Designing a minibinder against a Sphingomonas BrnT family toxin

How do you grip a surface that water already serves well? This site on a BrnT family toxin from Sphingomonas mixes basic and acidic side chains with a few nonpolar ones. Covering a nonpolar group is usually favorable, but covering a charge strips away water that the binder must replace with suitable partners.

The target sequence is: MEIEFDPAKRLLTLTDRRLDFLDAPRLFESRSLTVVDDRIDYGEERFVSYGFIDAIAIALVWTDREGVMRIISMRKMHIEEIQYVGLD

The starting design, a helical minibinder of 89 residues, is: NEELEKEFFKNPENAEVSEKLAKILIESLKKGLSPEEFYEKAQALLKEHPGVSKDVALIAGRRVKEKAVKEVGQEKKAEMMIDFLIDFQ

Backbone model:
Amino acid sequence: MEIEFDPAKRLLTLTDRRLDFLDAPRLFESRSLTVVDDRIDYGEERFVSYGFIDAIAIALVWTDREGVMRIISMRKMHIEEIQYVGLD
Amino acid sequence: NEELEKEFFKNPENAEVSEKLAKILIESLKKGLSPEEFYEKAQALLKEHPGVSKDVALIAGRRVKEKAVKEVGQEKKAEMMIDFLIDFQ
Repeated sequence: MEIEFDPAKRLLTLTDRRLDFLDAPRLFESRSLTVVDDRIDYGEERFVSYGFIDAIAIALVWTDREGVMRIISMRKMHIEEIQYVGLD
Repeated sequence: NEELEKEFFKNPENAEVSEKLAKILIESLKKGLSPEEFYEKAQALLKEHPGVSKDVALIAGRRVKEKAVKEVGQEKKAEMMIDFLIDFQ
């Protein structure tokens, strides 16, 4: 799986959330759910993938750039998201 | 990062935008706005300040969230609103 991202955003996320964009492919090694992210009209199609990395419930926001996954955001799932994906 | 945050706040426009973002978050929480409605207000603020990094919510979001939670509580909603903004920057 080929990924890309803003290096500054990777560093900030690692520092502030202790989550590394480089670990994003691991989300897809187990059960995961991907939905279209239509919360805002971005001018491009964005996705949210829900899954687990080291038993931590993760939400990953990304877009497809010619077959490369561009990572926009990586965070822990909110409780409402855990309930939505049926992980409770 | 403590050093990155210190450097960010040396620019008075960055500090100004961070304070205005906190006020928008407080108002949004008081009015019961959705994260989408908060996002639209936050984006309008950022458009007025093109010299401020689009990563302001990630760099300053903890401080902004803490200020809002001190005033109005609602920690989970405040976190969701800041995370929503980060998700789209």

All structures and binding effects described here come from computation, with no measurement behind them. Each variant is made from the working design, meaning the best so far, and is compared with it.

1. What happens when E36G in the binder's third helix joins F84Y and F88Y in its fifth? Predicted binding is about the same, so the starting design stays. Gly36 gives up the contact that Glu36 makes with the target's Ile40, and Tyr84 only grazes the target's Arg39 and Ile40, where Phe84 packs. Tyr88 loses contact with Arg39 but gains a hydrogen bond to the target's Asp37. The gain and the losses may cancel.

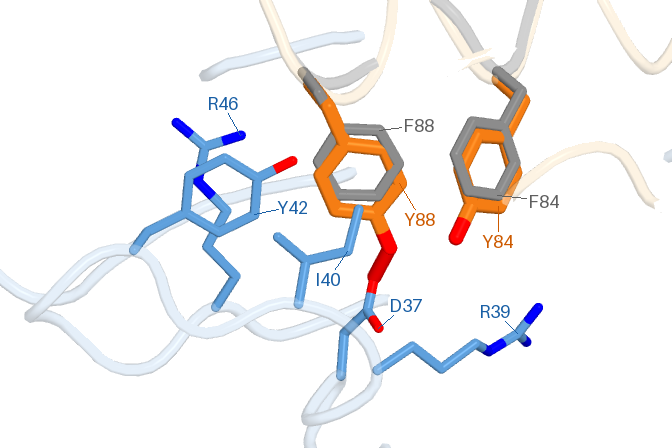
F88Y and F84Y near the target's Asp37, Arg39, Ile40 and Tyr42, with old side chains in gray, new ones in orange and target residues in blue. Throughout, dashed lines are the polar contacts of just the one model drawn; a bond that most other predictions lack is treated as absent in the text.

2. How does the binder fare with L4A in the first helix and D87E in the fifth? It is expected to be a weaker binder, and neither mutation is kept. In the working design, Leu4 rests on the target's Leu12, while Asp87 forms salt bridges with the target's Arg39 and Arg75 and a hydrogen bond to its Ser73. The variant cannot be placed reliably on the target. Alanine offers less nonpolar surface and glutamate carries its charge farther out, so either could be responsible.

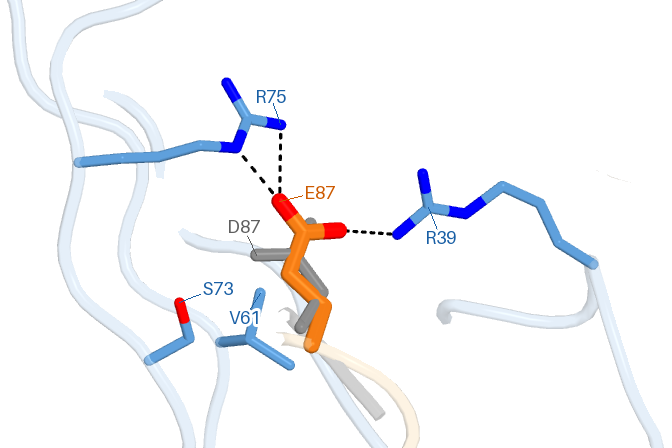
D87E among the target's Arg39, Val61, Ser73 and Arg75.

3. What does D87N do on its own? Predicted binding is far weaker, and Asp87 stays. Asparagine is close to aspartate in size and can still form hydrogen bonds, but it has no charge to pair with the target's Arg39 and Arg75. No dependable bound structure emerges, yet such a small change in shape suggests that the negative charge itself matters here.

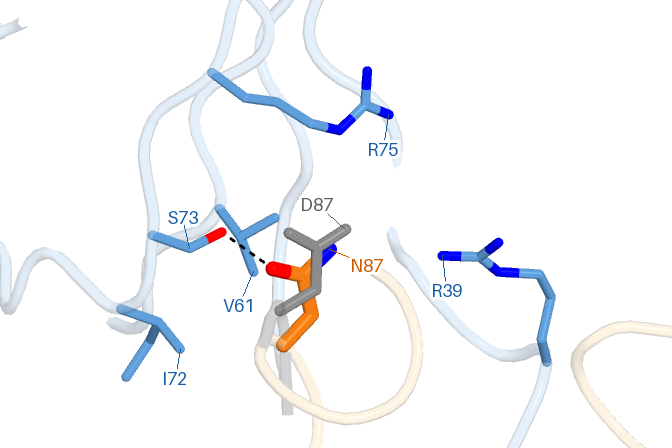
D87N with the target's Arg39, Val61, Ile72, Ser73 and Arg75.

4. What about N1Q at the binder's N-terminus, with L58E and I59S in the fourth helix? The combination is predicted to destabilize the complex and is dropped. Beforehand, Asn1 touches the target's Thr15, Leu58 lies against its Lys9 and Leu12, and Ile59 also meets Leu12. The variant's placement is uncertain. Polar side chains would plausibly make a poor cover for a leucine, though the three effects cannot be separated.

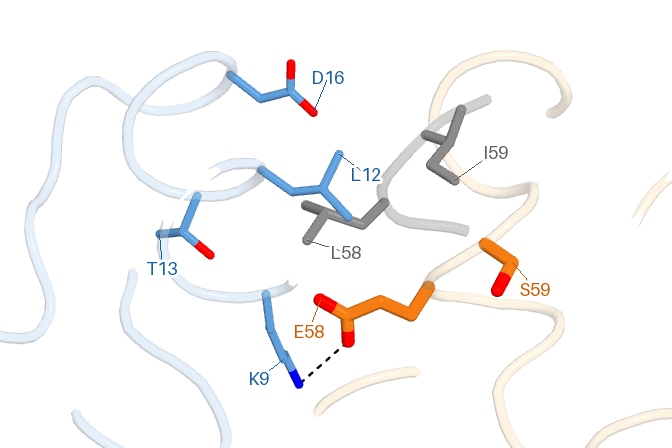
L58E and I59S near the target's Lys9, Leu12, Thr13 and Asp16.

5. Does F9L, in the first helix, make a difference? The variant is expected to be a stronger binder and becomes the working design. Neither phenylalanine nor leucine at this position keeps a steady contact with the target, so the contacts do not explain the gain. An effect on the binder's own packing is one possibility.

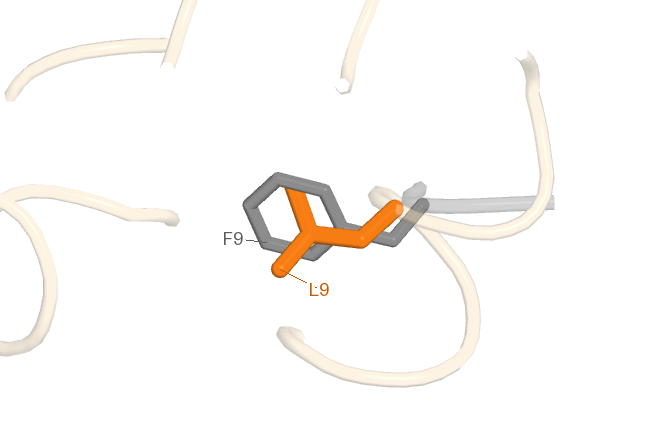
F9L in the binder, with no target residue close enough to draw.

6. What comes of N1Q alone? Predicted binding is weaker, so Asn1 remains. In the working design it only brushes the target's Thr15 and Asp16, whereas the longer glutamine settles against Asp16. That shift offers no clear reason for the loss, and it shows that closer contact need not improve a prediction.

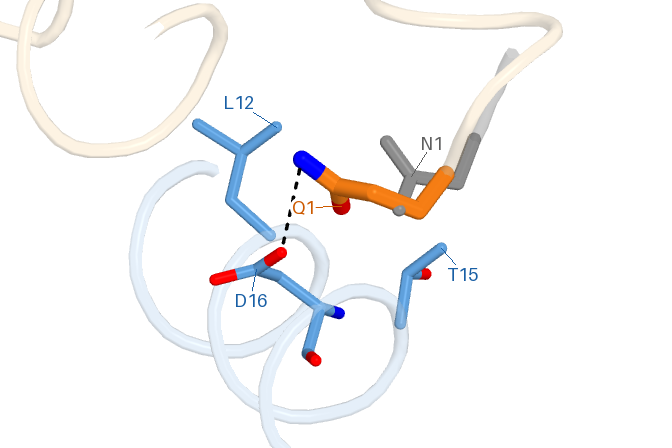
N1Q beside the target's Leu12, Thr15 and Asp16.

7. How does the complex respond to D55G, in the loop before the binder's fourth helix? The mutation is predicted to destabilize it greatly and is discarded. Asp55 sits near a like charge, the target's Asp6, but also leans on the target's Leu12. Glycine removes the repulsion along with the whole side chain, and the variant finds no convincing position on the target. Lost packing or a more flexible loop may outweigh the electrostatic relief.

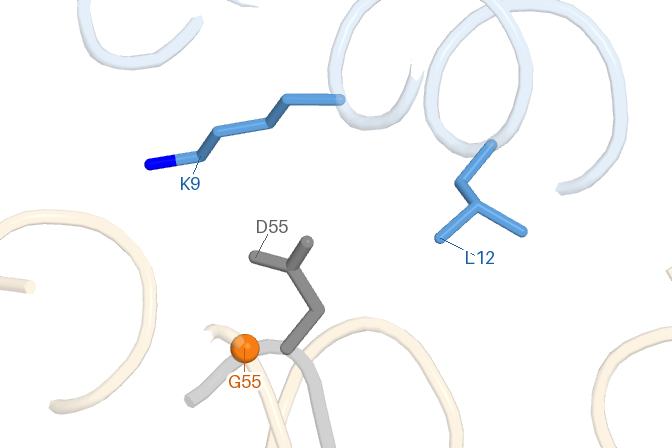
D55G near the target's Lys9 and Leu12.

8. What if L58H and I59F in the fourth helix accompany D83Q in the fifth? This is expected to be a much weaker binder, and the working design stands. Rings replace the aliphatic side chains over the target's Leu12. The binder's Asp83, which forms a salt bridge with the target's Arg17 and a hydrogen bond to its His78, becomes neutral. Poor fit and lost charge are both plausible causes, but the new contacts are too uncertain to read.

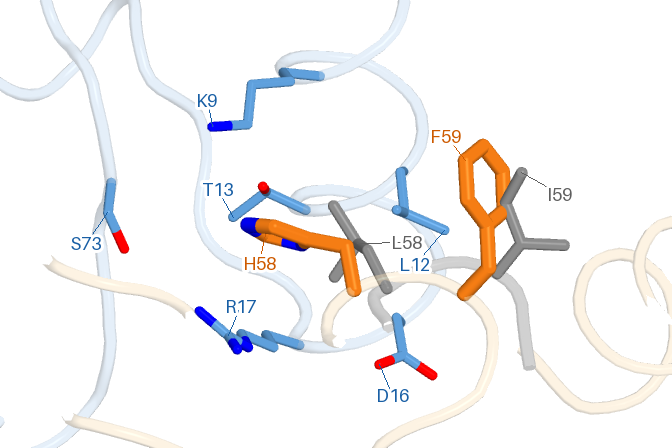
L58H and I59F with the target's Lys9, Leu12, Thr13, Asp16 and Arg17.

9. What do D55N in the loop and K76R in the fifth helix do together? They are predicted to stabilize the complex, and both join the working design. Unlike glycine, Asn55 keeps a side chain against the target's Leu12 while removing the negative charge near its Asp6. Arg76 forms a salt bridge with the target's Glu80, where Lys76 has no lasting partner. Both changes make chemical sense, and neither can take the credit alone.

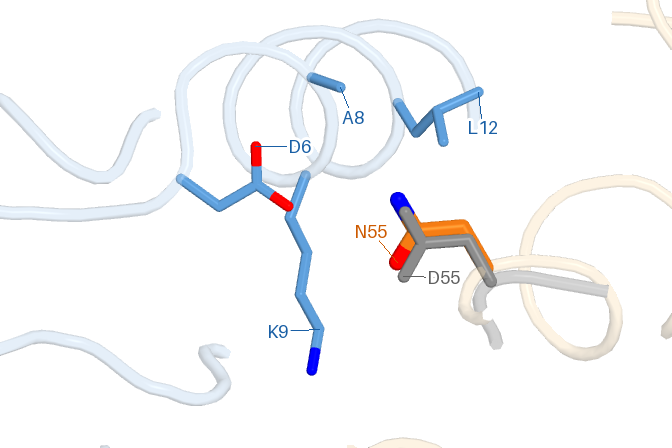
D55N beside the target's Asp6, Ala8, Lys9 and Leu12.

10. Where does pairing N55G with D87E lead? Predicted binding is far weaker, and the pair is rejected. The mutations remove the side chain that meets the target's Leu12 and lengthen the acid that bridges its Arg39 and Arg75, leaving no reliable model of the complex. Glycine at binder position 55 is already costly by itself in variant 7, so this result says little about glutamate's share.

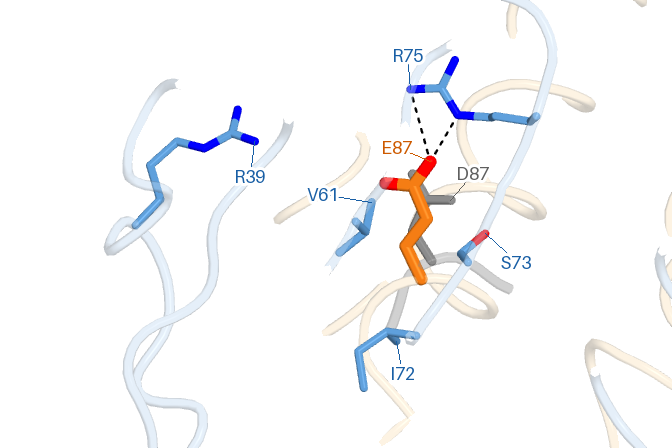
D87E surrounded by the target's Arg39, Val61, Ile72, Ser73 and Arg75.

11. How do L58E and I59S behave alongside F88N? Together they are predicted to destabilize the complex severely, so none is carried forward. Leu58 and Ile59 cover the target's Leu12, and Phe88 lies against its Asp37, Arg39, Ile40 and Tyr42. With all three made polar, the binder has no well-defined placement. Losing nonpolar surface in two separate areas at once is a likely explanation.

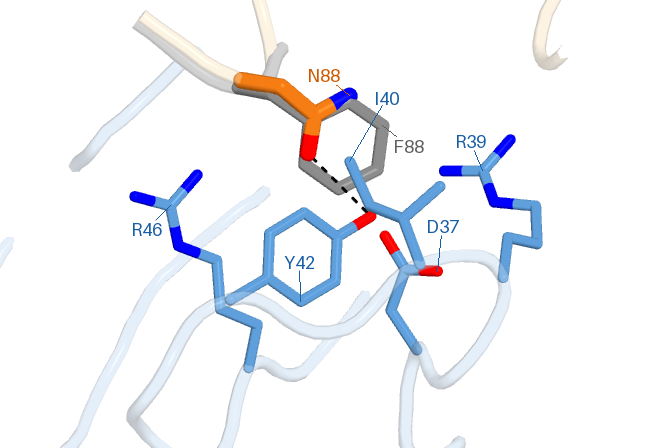
F88N near the target's Asp37, Arg39, Ile40 and Tyr42.

12. What is the effect of E40K in the third helix with L58Y in the fourth? The variant is expected to be a weaker binder and is set aside. Binder position 40 has no steady target contact either way. Tyr58 keeps leucine's contacts with the target's Lys9 and Leu12, reaches Asp16, and hydrogen bonds to Thr13 and Arg17. Elsewhere, however, the binder's Asn1, Ile86 and Phe88 lose their packing against the target's Thr15, Arg17 and Arg39, respectively. The larger ring may win its local contacts by shifting the rest of the interface.

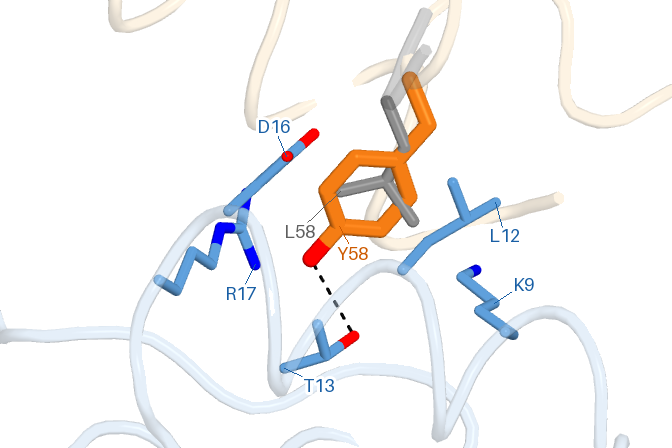
L58Y with the target's Lys9, Leu12, Thr13, Asp16 and Arg17.

13. What follows from N1M at the N-terminus, Y39E in the third helix and F88L in the fifth? Predicted binding is far stronger, and all three enter the working design. Where Asn1 meets only the target's Thr15, Met1 lies across Leu12, Thr15 and Asp16, as suits a flexible, nonpolar chain. The binder's Glu39 gives up tyrosine's contact with the target's Ile40 and just grazes its Arg39. Leu88 trades phenylalanine's broad packing for a light touch on the target's Arg39 and Arg46. The binder's Glu36 also leaves Ile40, and its Phe84 switches from Arg39 and Ile40 to the target's Arg75 and Glu81. The gain could reflect methionine's packing, an acid near an arginine or this wider rearrangement.

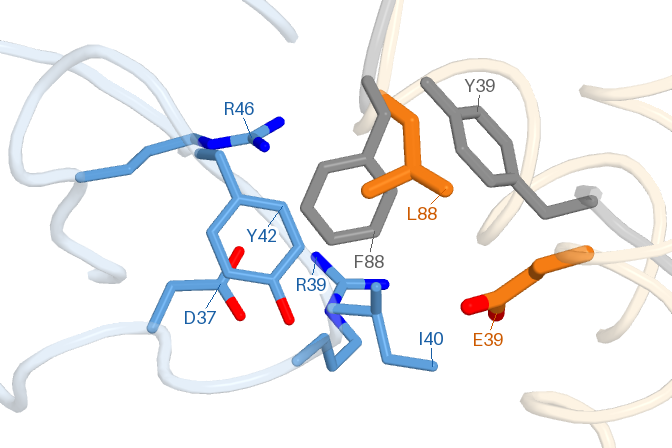
F88L and Y39E near the target's Asp37, Arg39, Ile40, Tyr42 and Arg46.

14. How does I59K in the fourth helix combine with R76L and M80L in the fifth? The result is expected to be a much weaker binder and is not kept. Its bound arrangement is uncertain, so only the old contacts offer clues. Lysine brings a charge to where Ile59 meets the target's Leu12, Leu76 cannot form the salt bridge to its Glu80, and branched Leu80 may fit its His78 less well than methionine does. Any of these could contribute.

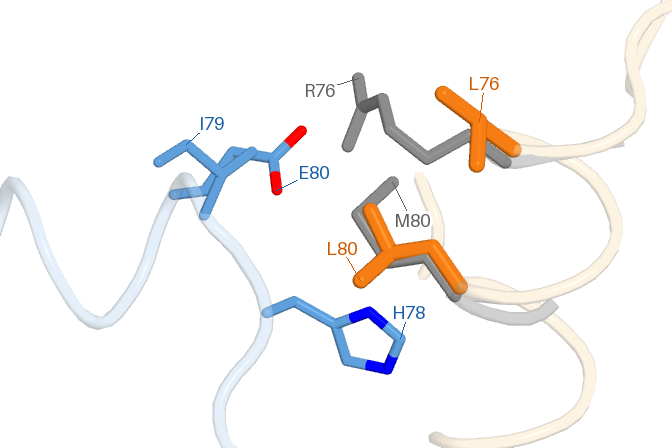
M80L and R76L, laid onto the earlier design's pose, with the target's His78, Ile79 and Glu80.

15. What does F84W change in the fifth helix? It is predicted to destabilize the complex, so Phe84 stays. Phenylalanine sits against the target's Arg75 and Glu81, while tryptophan contacts its Arg39 instead. The bulkier indole may not fit the same spot, and its new contact apparently fails to compensate.

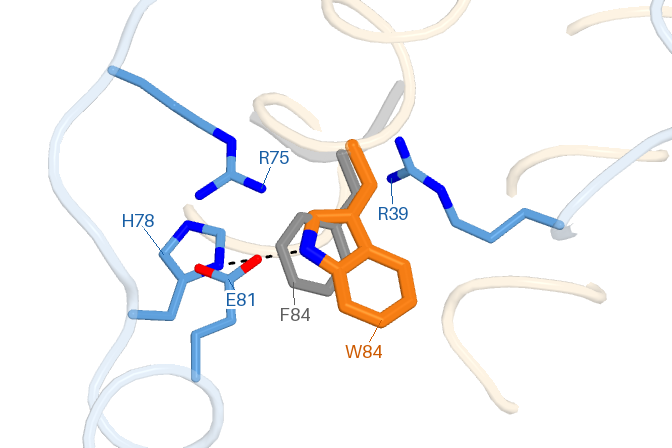
F84W among the target's Arg39, Arg75, His78 and Glu81.

16. What happens with V56M and L58I in the fourth helix, plus L88H in the fifth? Predicted binding is weaker, and the working design is unchanged. Binder position 56 has no steady target contact before or after. Ile58 meets the target's Leu12 and Thr13, whereas Leu58 now rests on Lys9 and Asp16. His88 replaces a light touch with hydrogen bonds to the target's Asp37 and Arg39, and the binder's Arg62 gains one to the backbone of Asp16. But Phe84 loses the target's Glu81, and Asp87 loses its backbone hydrogen bond with the target's Arg46. As in variant 12, new polar contacts may not repay the disturbance to existing ones.

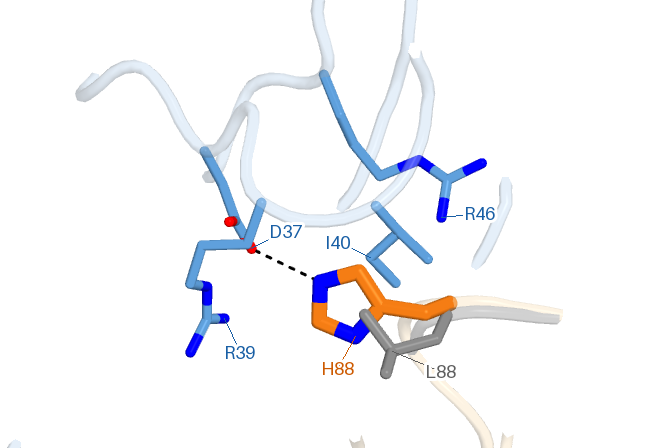
L88H beside the target's Asp37, Arg39, Ile40 and Arg46.

The best design overall is variant 13, which carries N1M, F9L, Y39E, D55N, K76R and F88L. Its predicted binding is far stronger than that of the starting design, and its interface is modelled with confidence.

Its sequence is: MEELEKEFLKNPENAEVSEKLAKILIESLKKGLSPEEFEEKAQALLKEHPGVSKNVALIAGRRVKEKAVKEVGQERKAEMMIDFLIDLQ

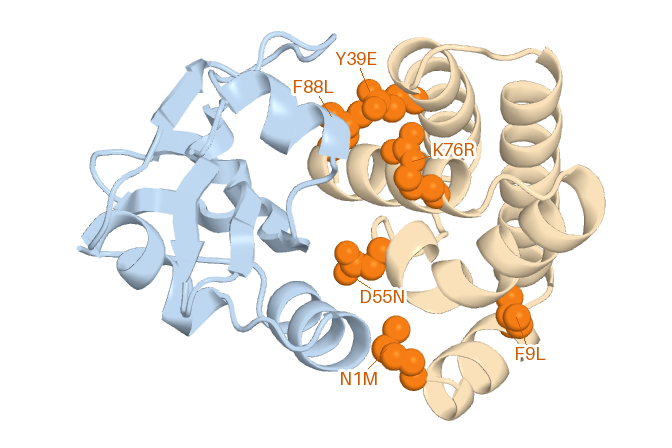
The whole final complex, with the target in pale blue, the binder in pale orange and the side chains that differ from the start as orange spheres.

So what does this target want? The predictions favor acids on the binder's fifth helix facing the target's arginines. The clearest case is Asp87, which pairs with Arg39 and Arg75 and hydrogen bonds to Ser73. Asparagine there is very costly, and both variants containing glutamate fall behind, though each has a second mutation. On the same helix, Asp83 engages the target's Arg17 and His78, Arg76 pairs with its Glu80, Met80 rests on its His78, and Ile86 makes a backbone hydrogen bond with its Lys9. At binder position 84, phenylalanine is preferred to tryptophan.

Around the target's Leu12, the favored design places nonpolar Met1, Leu58 and Ile59, along with neutral Asn55. It also keeps Leu9, which helps without a steady target contact, and Glu39 and Leu88, whose separate contributions are unknown. The predictions argue against glycine at binder position 55 and glutamine at position 1 and, on the evidence of combined mutations only, against polar or bulky replacements at 58 and 59. They also caution against adding hydrogen bonds at the expense of contacts elsewhere in the interface.